Walking through mutations in a minibinder for an ABM domain-containing protein

The target is an ABM domain-containing protein from Bacteroidota, and the sequence shown may be just one domain of it. The binder is a 75-residue minibinder.

Target sequence: MSNIQVTAKFKIHPGKEEAFKELAQACMASVKEKDTGTLQYDWYFSQDGSECRVRETYTNSNAVLAHVTNLGPLFGQVLELSEFTPEIYGDASDALVGVVEAFSPEVFAQYQGL

Starting binder sequence: MSEEERELEEIQEEILEALKEGDYSGFRKKQKELAKAYKAYRKSGSPSGGRSALELFEFIMMLIPEVLAYEKENQ

Here is the predicted structure of the unmutated complex.
Amino acid sequence: MSNIQVTAKFKIHPGKEEAFKELAQACMASVKEKDTGTLQYDWYFSQDGSECRVRETYTNSNAVLAHVTNLGPLFGQVLELSEFTPEIYGDASDALVGVVEAFSPEVFAQYQGL
Amino acid sequence: MSEEERELEEIQEEILEALKEGDYSGFRKKQKELAKAYKAYRKSGSPSGGRSALELFEFIMMLIPEVLAYEKENQ
Repeated sequence: MSNIQVTAKFKIHPGKEEAFKELAQACMASVKEKDTGTLQYDWYFSQDGSECRVRETYTNSNAVLAHVTNLGPLFGQVLELSEFTPEIYGDASDALVGVVEAFSPEVFAQYQGL
Repeated sequence: MSEEERELEEIQEEILEALKEGDYSGFRKKQKELAKAYKAYRKSGSPSGGRSALELFEFIMMLIPEVLAYEKENQ
């Protein structure tokens, strides 16, 4: 079973940048407290602060779904402040792809790697 | 409840029915319909004001156990 990587892409609504960062801190605290299958959860902002990328690594597809469950309403609040587009890398399960379909994800299977 | 809210609720009910009936391709198709409906709704600035990204995510969270149950029974 191989890891799943996710890049969560956010375009932050104008004027919501500080509120978004407060939610980002809450999301990181949730991962630290609740997640067991999250191996990477790193938040990056563009130079002008209007866009955010979160680089995420999970032990498997179910760990992604568990992360979503653990975040709960926090992620919904993040979605209120931004436009979200996920990129999913790896052998994503049918369950994962089916759940995230509502977010119009880009899904990439691994070809080869080191 | 507004007409837009009723429409979104109908799509959500159809999604759950498709999973309960074991119609995974129908479920995937309806998830795409939900995605389009929410995008259009958010862009329009609908005066109903009823649906938000938070409400969409709450549905997704409720959906997770149903999809996992379906996968377990069919794997």

All structures and all binding outcomes here are computed by a structure prediction model; nothing was measured in an assay.

The first variant carries S52H/L54M, two mutations in the binder's third helix. In the starting design, the parent sequence here, Ser52 only grazes the target's Glu80, while Leu54 rests against target residues Gly76 and Glu80. Predicted affinity rises by a large margin, so both mutations are carried forward. His52 makes no lasting contact in the model, and Met54 keeps Glu80 but not Gly76. In the second helix, binder Arg28 gains a salt bridge with the target's Asp94, an attraction between opposite charges. These contacts alone do not account for so large a gain, and the two mutations cannot be separated.

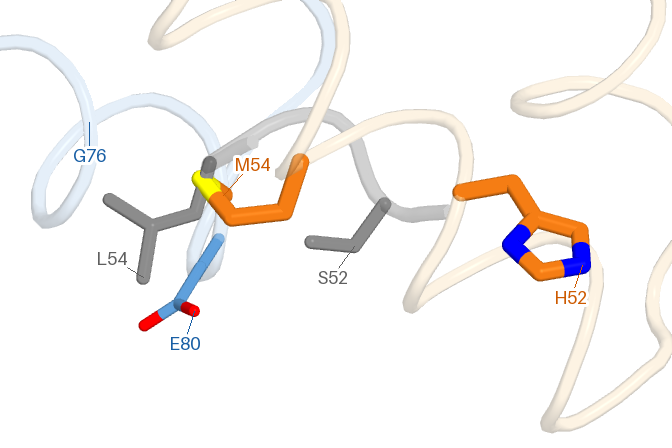
Close-up of S52H/L54M, with the old binder laid onto the new pose: old side chains gray, new ones orange, and target residues Gly76 and Glu80 blue. Each close-up shows one of several predicted models, with close polar atoms joined by dashes; the description keeps to bonds found in a majority of the models.

Next comes Y24W/F57Q. Tyr24, in the binder's second helix, lightly touches the target's Asp94 and Ala95. Phe57, in the third helix, lies against target residues Phe75, Gly76, Leu79 and Phe103. The variant is a better predicted binder, and both mutations join the parent sequence. Trp24 now sits against Asp94 and Gly98. Gln57 gives up Leu79 and Phe103, but its side chain hydrogen-bonds to the backbone of the target's Gly72. A larger aromatic surface at 24 and a polar group at 57 may each help, though this variant cannot say which matters.

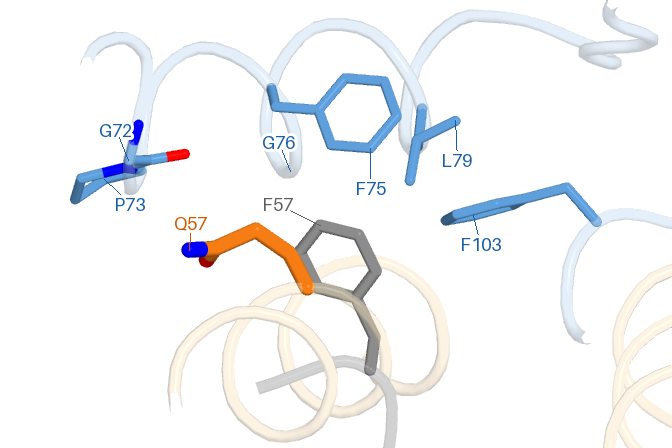
Close-up of F57Q, with target residues Gly72, Pro73, Phe75, Gly76, Leu79 and Phe103.

The following variant is R42Q/V67G. Arg42, in the second helix, uses its side chain to hydrogen-bond to the backbone of the target's Leu79 and Ser82. Val67, in the third helix, nestles against target residues Ala95 and Val99. The predicted effect is strongly negative, and the parent sequence stays as it was. Gln42 keeps the bond to Ser82 but loses the one to Leu79, and Gly67 hardly reaches Ala95 or Val99. Glycine has no side chain to fill the space valine held, and glutamine is shorter than arginine and uncharged; either loss could contribute.

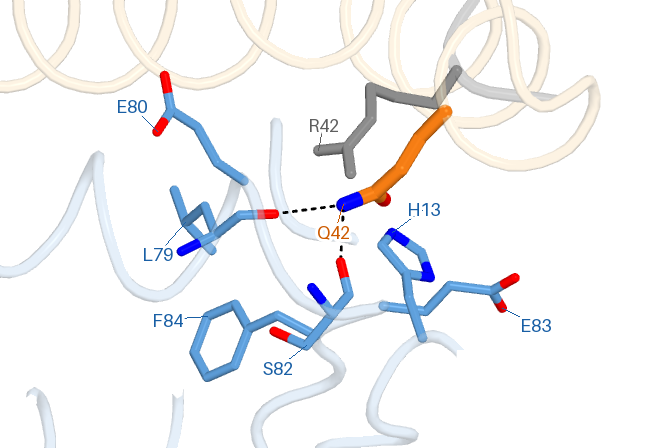
Close-up of R42Q, with target residues His13, Leu79, Glu80, Ser82, Glu83 and Phe84.

F27L/A53D touches both helices. Phe27, in the second, covers the target's Gly98, and Ala53, in the third, sits against the target's Leu79 and Glu80. The calculation disfavors this variant by a wide margin, so neither mutation is kept. Neither Leu27 nor Asp53 holds a lasting contact, and Arg28 loses its salt bridge with the target's Glu101. One likely problem is charge: Asp53 brings a negative group toward Glu80, which is also negative. The loss of the aromatic ring at 27 may matter too, and the pair leaves the shares unknown.

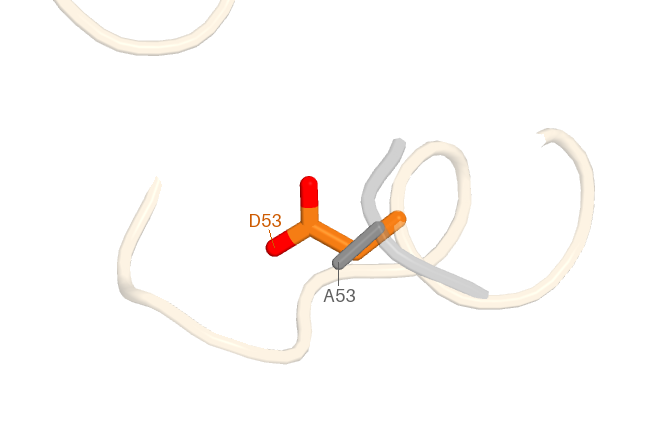
Close-up of A53D, with the old binder laid onto the new pose and no target residue close enough to be drawn.

In R28Y/L34Y, two second-helix residues become tyrosine. Arg28 forms a salt bridge with the target's Glu101, whereas Leu34 merely brushes the target's Ala102. Predicted affinity falls sharply, and the parent sequence is unchanged. This happens despite new contacts: Tyr28 hydrogen-bonds through its side chain to the backbone of Asp94 and lies against Asp94 and Gly98, while Tyr34 reaches Ala102. Tyrosine is neutral at physiological pH, so losing the charge pairing with Glu101 is a plausible cost, although L34Y may share the blame.

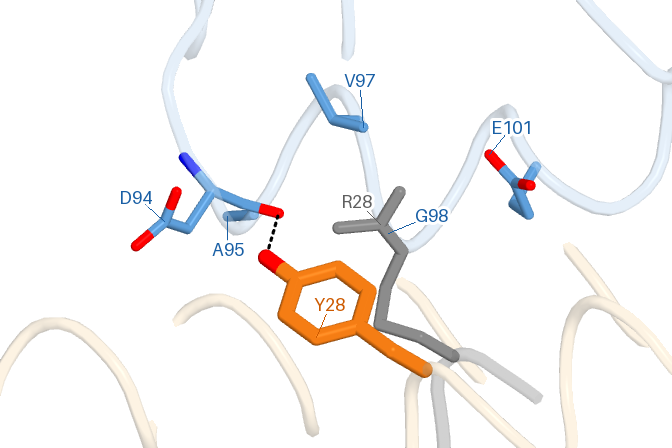
Close-up of R28Y, with target residues Asp94, Ala95, Val97, Gly98 and Glu101.

Q57Y/L63W enlarges two side chains in the third helix. Gln57 hydrogen-bonds to the backbone of the target's Gly72 and rests on Gly72, Phe75 and Gly76; Leu63 has no lasting contact. This is a much poorer predicted binder, and the mutations are dropped. Tyr57 actually keeps the bond to Gly72, adds one to the backbone of Val68, and touches more of the target, while Trp63 meets Val99. Yet the whole pose shifts, and Trp24 and Phe27 lose their contacts with the target. Two bulkier side chains may be more than this closely fitted surface can take in.

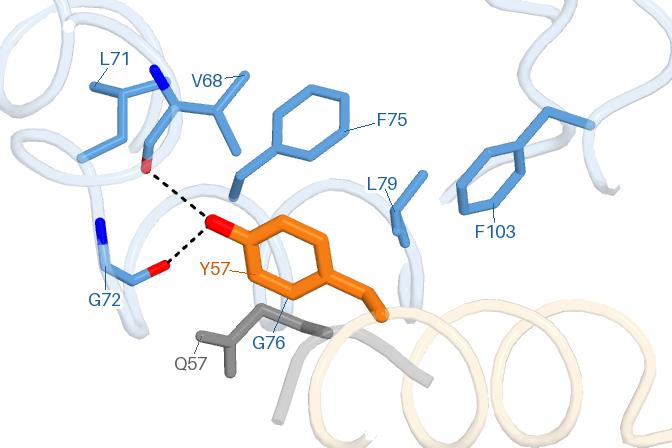
Close-up of Q57Y, with target residues Val68, Leu71, Gly72, Phe75, Gly76, Leu79 and Phe103.

The next variant is A35E/M61G. Ala35, in the second helix, sits against the target's Ala102. Met61, in the third, covers the target's Thr69 and Gly72. The predicted effect is negative and large, leaving the parent sequence in place. Glu35 still touches Ala102 and gains a hydrogen bond with Ser104, but Gly61 leaves Thr69 and Gly72 without a partner. The missing side chain at 61 and the new charge at 35 are both candidates, and nothing here separates them.

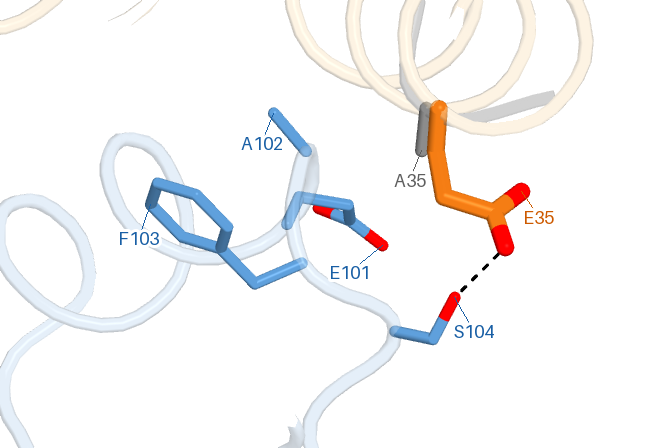
Close-up of A35E, with target residues Glu101, Ala102, Phe103 and Ser104.

L56V/L68A trims two leucines in the third helix. Leu56 lies against the target's Phe103, and Leu68 against the target's Leu65. The variant is strongly disfavored by the calculation, so both leucines stay. The model no longer places the binder with confidence, which means no new contacts can be read. Both replacements are smaller and offer less greasy surface, a reasonable explanation for the loss, but not one that can be assigned to either position.

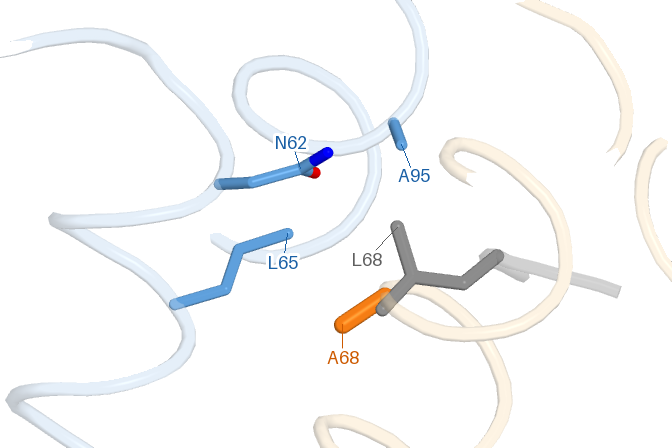
Close-up of L68A, with target residues Asn62, Leu65 and Ala95.

R28N/Q57F returns phenylalanine to position 57 and removes the charge at 28. In the parent sequence, Arg28 has its salt bridge with the target's Glu101, and Gln57 its side-chain bond to the backbone of Gly72. Predicted affinity drops a long way, and neither mutation is adopted. Asn28 scarcely touches Gly98 and Glu101. Phe57 finds Gly72, Pro73, Phe75 and Gly76 but has no polar group with which to bond to the backbone. Losing a charge pair and a hydrogen bond together fits the result, without showing which weighs more.

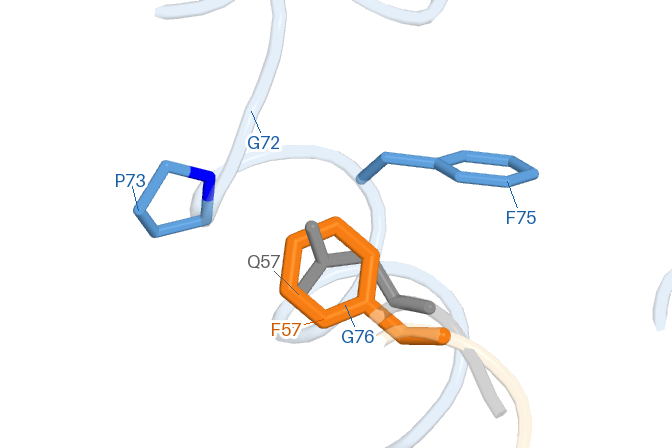
Close-up of Q57F, with target residues Gly72, Pro73, Phe75 and Gly76.

V67I is a single mutation, so its effect can be read directly. Val67, in the third helix, contacts the target's Ala95 and Val99. The change makes for a poorer predicted binder, though the drop is not among the large ones, and valine is retained. Ile67 keeps both contacts and adds Gly98. More contact therefore does not mean better predicted binding here; the extra carbon may simply be slightly too big for the space.

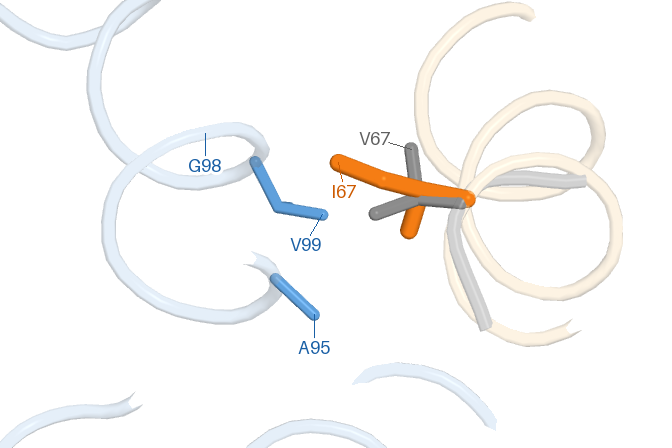
Close-up of V67I, with target residues Ala95, Gly98 and Val99.

Q31F/A35E alters two neighbors on the second helix. Gln31 hydrogen-bonds through its side chain to the backbone of the target's Gly98 and Val99 and rests against Glu101; Ala35 touches Ala102. The calculation turns heavily against this variant, and the parent sequence carries on unaltered. The binder's placement becomes uncertain, so the new side chains have no contacts worth interpreting. Glu35 would add negative charge in a region that already contains the target's Glu101, which may be unfavorable, but Phe31 could be equally responsible.

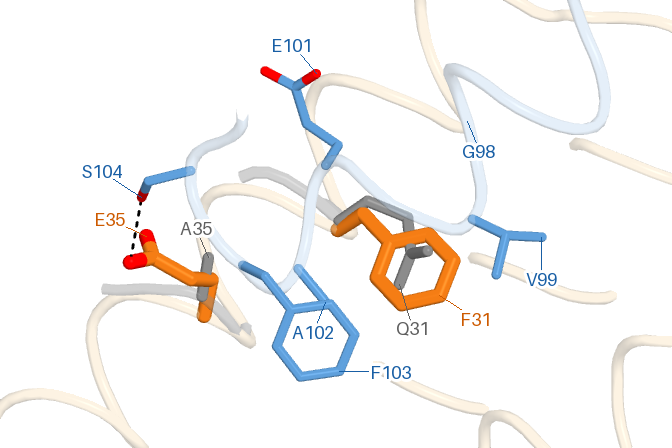
Close-up of Q31F/A35E, with target residues Gly98, Val99, Glu101, Ala102, Phe103 and Ser104.

Y41G replaces a large aromatic residue in the second helix with the smallest residue of all. Tyr41 has no lasting contact with the target. Predicted affinity is essentially unchanged, and the mutation is not carried forward. Gly41 makes no lasting contact either, which fits a position that lies outside the interface.

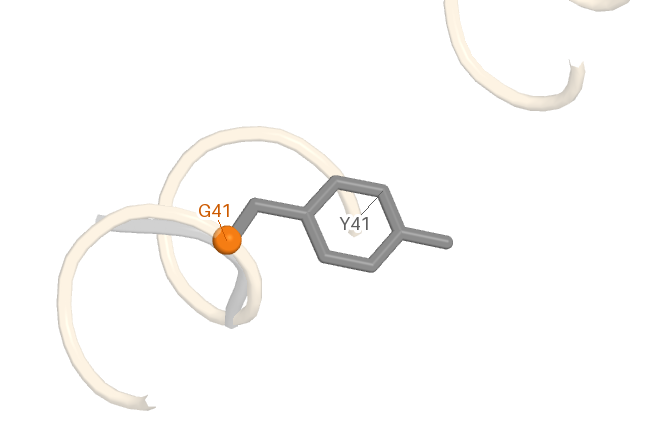
Close-up of Y41G, with no target residue close enough to be drawn.

W24I/Q31W changes two second-helix positions. Trp24 covers the target's Asp94 and Gly98, while Gln31 bonds to the backbone of Gly98 and Val99 and leans on Glu101. The result is a far poorer predicted binder, and both mutations are set aside. Ile24 holds no lasting contact. Trp31 keeps the two backbone bonds and moves onto Ala102. Since position 31 retains much of its role, the lost aromatic surface at 24 is a likely contributor, but the bulk of Trp31 cannot be ruled out.

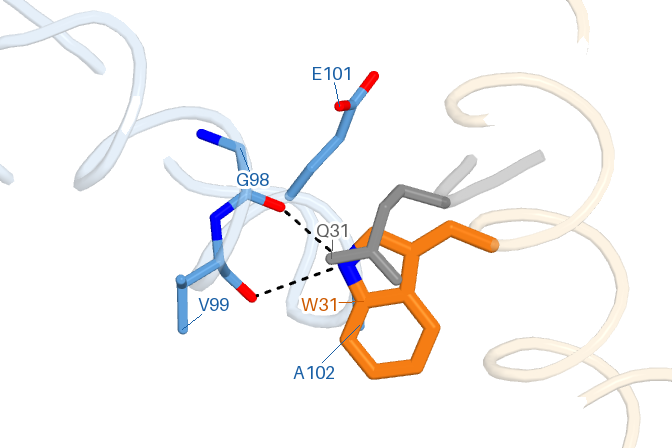
Close-up of Q31W, with target residues Gly98, Val99, Glu101 and Ala102.

Q31M tests position 31 alone. Gln31 has the same contacts as before: side-chain bonds to the backbone of the target's Gly98 and Val99, plus packing against Glu101. The predicted effect is positive, and Met31 enters the parent sequence. The hydrogen bonds disappear, and methionine instead lies against Val99, Glu101 and Ala102. A flexible, greasy side chain probably suits the nonpolar surface of Val99 and Ala102, enough to offset the lost bonds in the calculation.

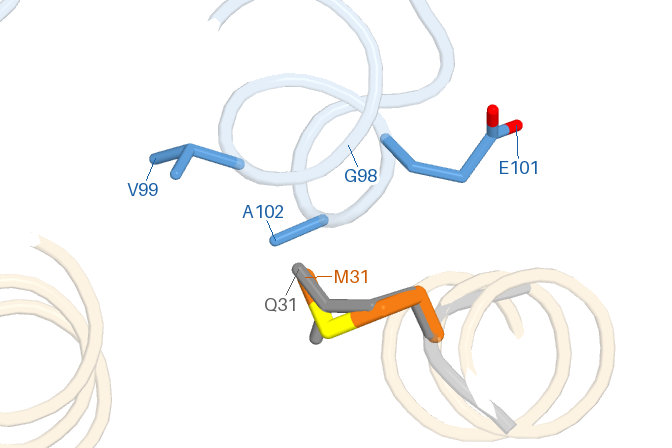
Close-up of Q31M, with target residues Gly98, Val99, Glu101 and Ala102.

M61Q/L68F alters the third helix. Met61 rests on the target's Thr69 and Gly72, and Leu68 on Leu65. The calculation sees practically no difference, so the parent sequence is kept. Gln61 exchanges its packing for a side-chain hydrogen bond to the backbone of Val68, and Phe68 keeps Leu65 while adding Asn62. The new contacts may roughly balance what is lost, including a bond from binder Glu71 to the backbone of Ala95.

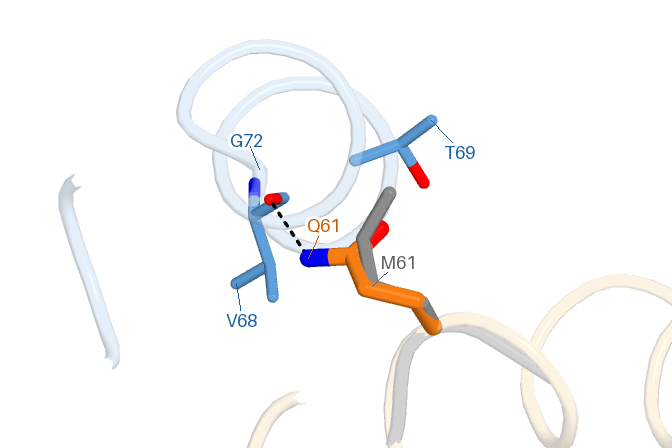
Close-up of M61Q, with target residues Val68, Thr69 and Gly72.

A35G/A53T makes small changes in size at two alanines. Ala35 sits against the target's Ala102, and Ala53 against Leu79 and Glu80. Predicted affinity falls, plainly but not drastically, and both alanines remain. Gly35 barely meets Ala102, Thr53 has no lasting contact, and Met31 loses its hold on Ala102. Glycine offers less surface and threonine is bulkier and more polar, so either could disturb the fit.

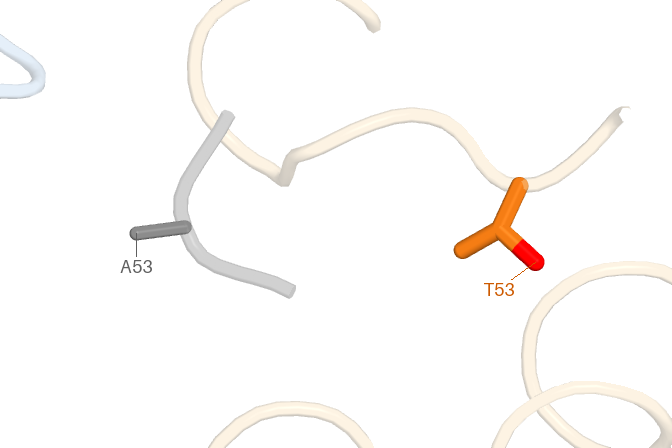
Close-up of A53T, with the old binder laid onto the new pose and no target residue close enough to be drawn.

I60L swaps one greasy side chain for another of equal size. Ile60, in the third helix, touches the target's Val99 and Phe103. The variant comes out level with the parent sequence, which therefore stands. Leu60 keeps Phe103 and lets go of Val99. Similar size and polarity probably explain why so little changes.

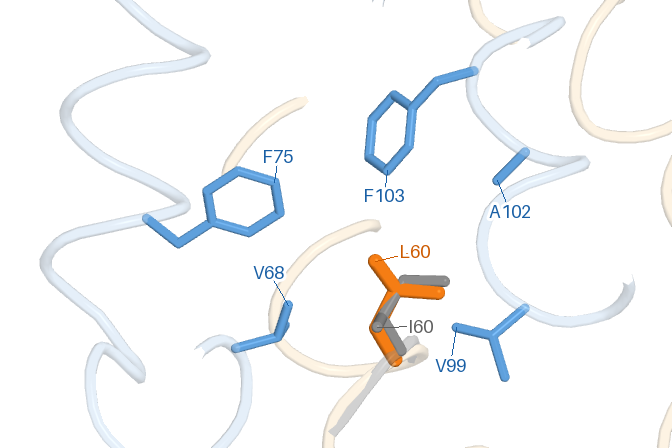
Close-up of I60L, with target residues Val68, Phe75, Val99, Ala102 and Phe103.

M61Q now appears without a partner. As before, Met61 covers the target's Thr69 and Gly72. Predicted binding again holds steady, and the mutation is not adopted. Gln61 bonds through its side chain to the backbone of Val68, which may make up for the lost packing. Position 61 thus seems to accept either a greasy or a polar side chain of similar length.

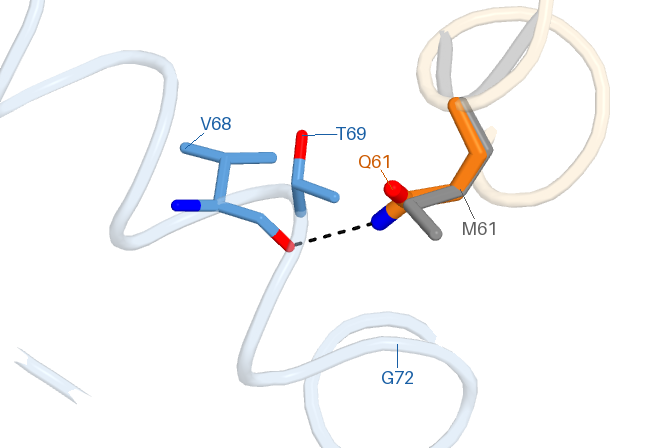
Close-up of M61Q on its own, with target residues Val68, Thr69 and Gly72.

Q57L isolates position 57. Gln57 bonds to the backbone of the target's Gly72 and rests on Gly72, Phe75 and Gly76. Predicted affinity falls steeply, and glutamine stays. Leu57 turns to Leu79 and Phe103 instead, and Arg42 loses its bonds to the backbone of Leu79 and Ser82. Leucine is close to glutamine in size but cannot hydrogen-bond through its side chain, so the lost polarity is the likeliest cause.

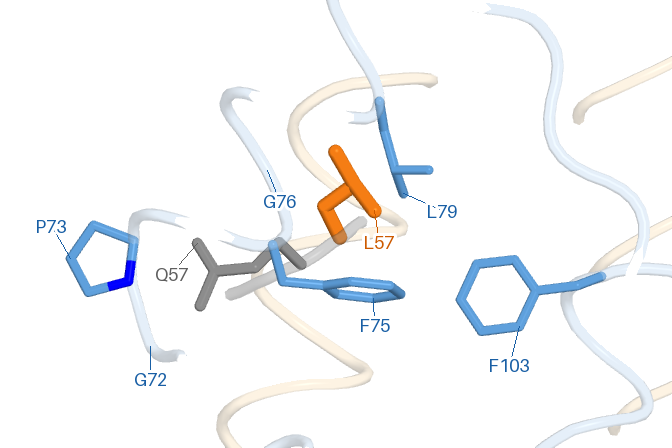
Close-up of Q57L, with target residues Gly72, Pro73, Phe75, Gly76, Leu79 and Phe103.

The best design overall is the parent sequence as it stands after Q31M. It differs from the starting design by Y24W/Q31M/S52H/L54M/F57Q and is a far better predicted binder.

Final binder sequence: MSEEERELEEIQEEILEALKEGDWSGFRKKMKELAKAYKAYRKSGSPSGGRHAMELQEFIMMLIPEVLAYEKENQ

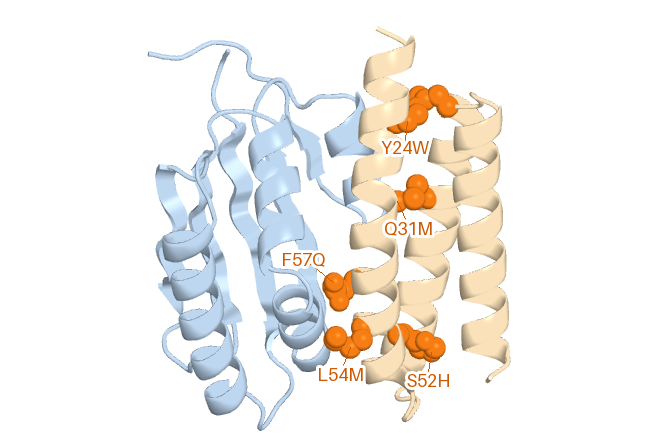
The whole final complex, with the target in pale blue, the binder in pale orange, and side chains that differ from the starting design as orange spheres.

Taken together, the predictions favor a binder that lays two helices against this target, each with its own demands. On the second helix, position 31 favors methionine, which lies along Val99, Glu101 and Ala102; this is a single-mutation result. Tryptophan at 24, against Asp94 and Gly98, looks useful, and so does a positive charge at 28 facing Glu101, but both were only tested alongside other mutations. The same doubt applies to Phe27 against Gly98 and to Arg42, which bonds to the backbone around Leu79 to Ser82.

On the third helix, the clearest preference is for glutamine at 57, which bonds to the backbone of Gly72. Leucine alone is predicted to cost a great deal there, and variants with phenylalanine or tyrosine also do badly, though in company. Position 67 wants valine: isoleucine alone is worse, and glycine fares badly as part of a pair. Position 60 takes isoleucine or leucine, and 61 takes methionine or glutamine. Leucines at 56 and 68 supply greasy contact with Phe103 and Leu65; phenylalanine at 68 appears tolerable, whereas trimming both leucines together is strongly disfavored.

The predictions also suggest what to avoid. Small alanines look best at 35 and 53, where every change tried, always in a pair, lowers predicted affinity. Acidic residues there are especially suspect, given Glu80 and Glu101 on the target. Finally, counting contacts is a poor guide: V67I gains one and is still predicted to bind less well. Fit and the right chemistry at each position appear to matter more than sheer bulk.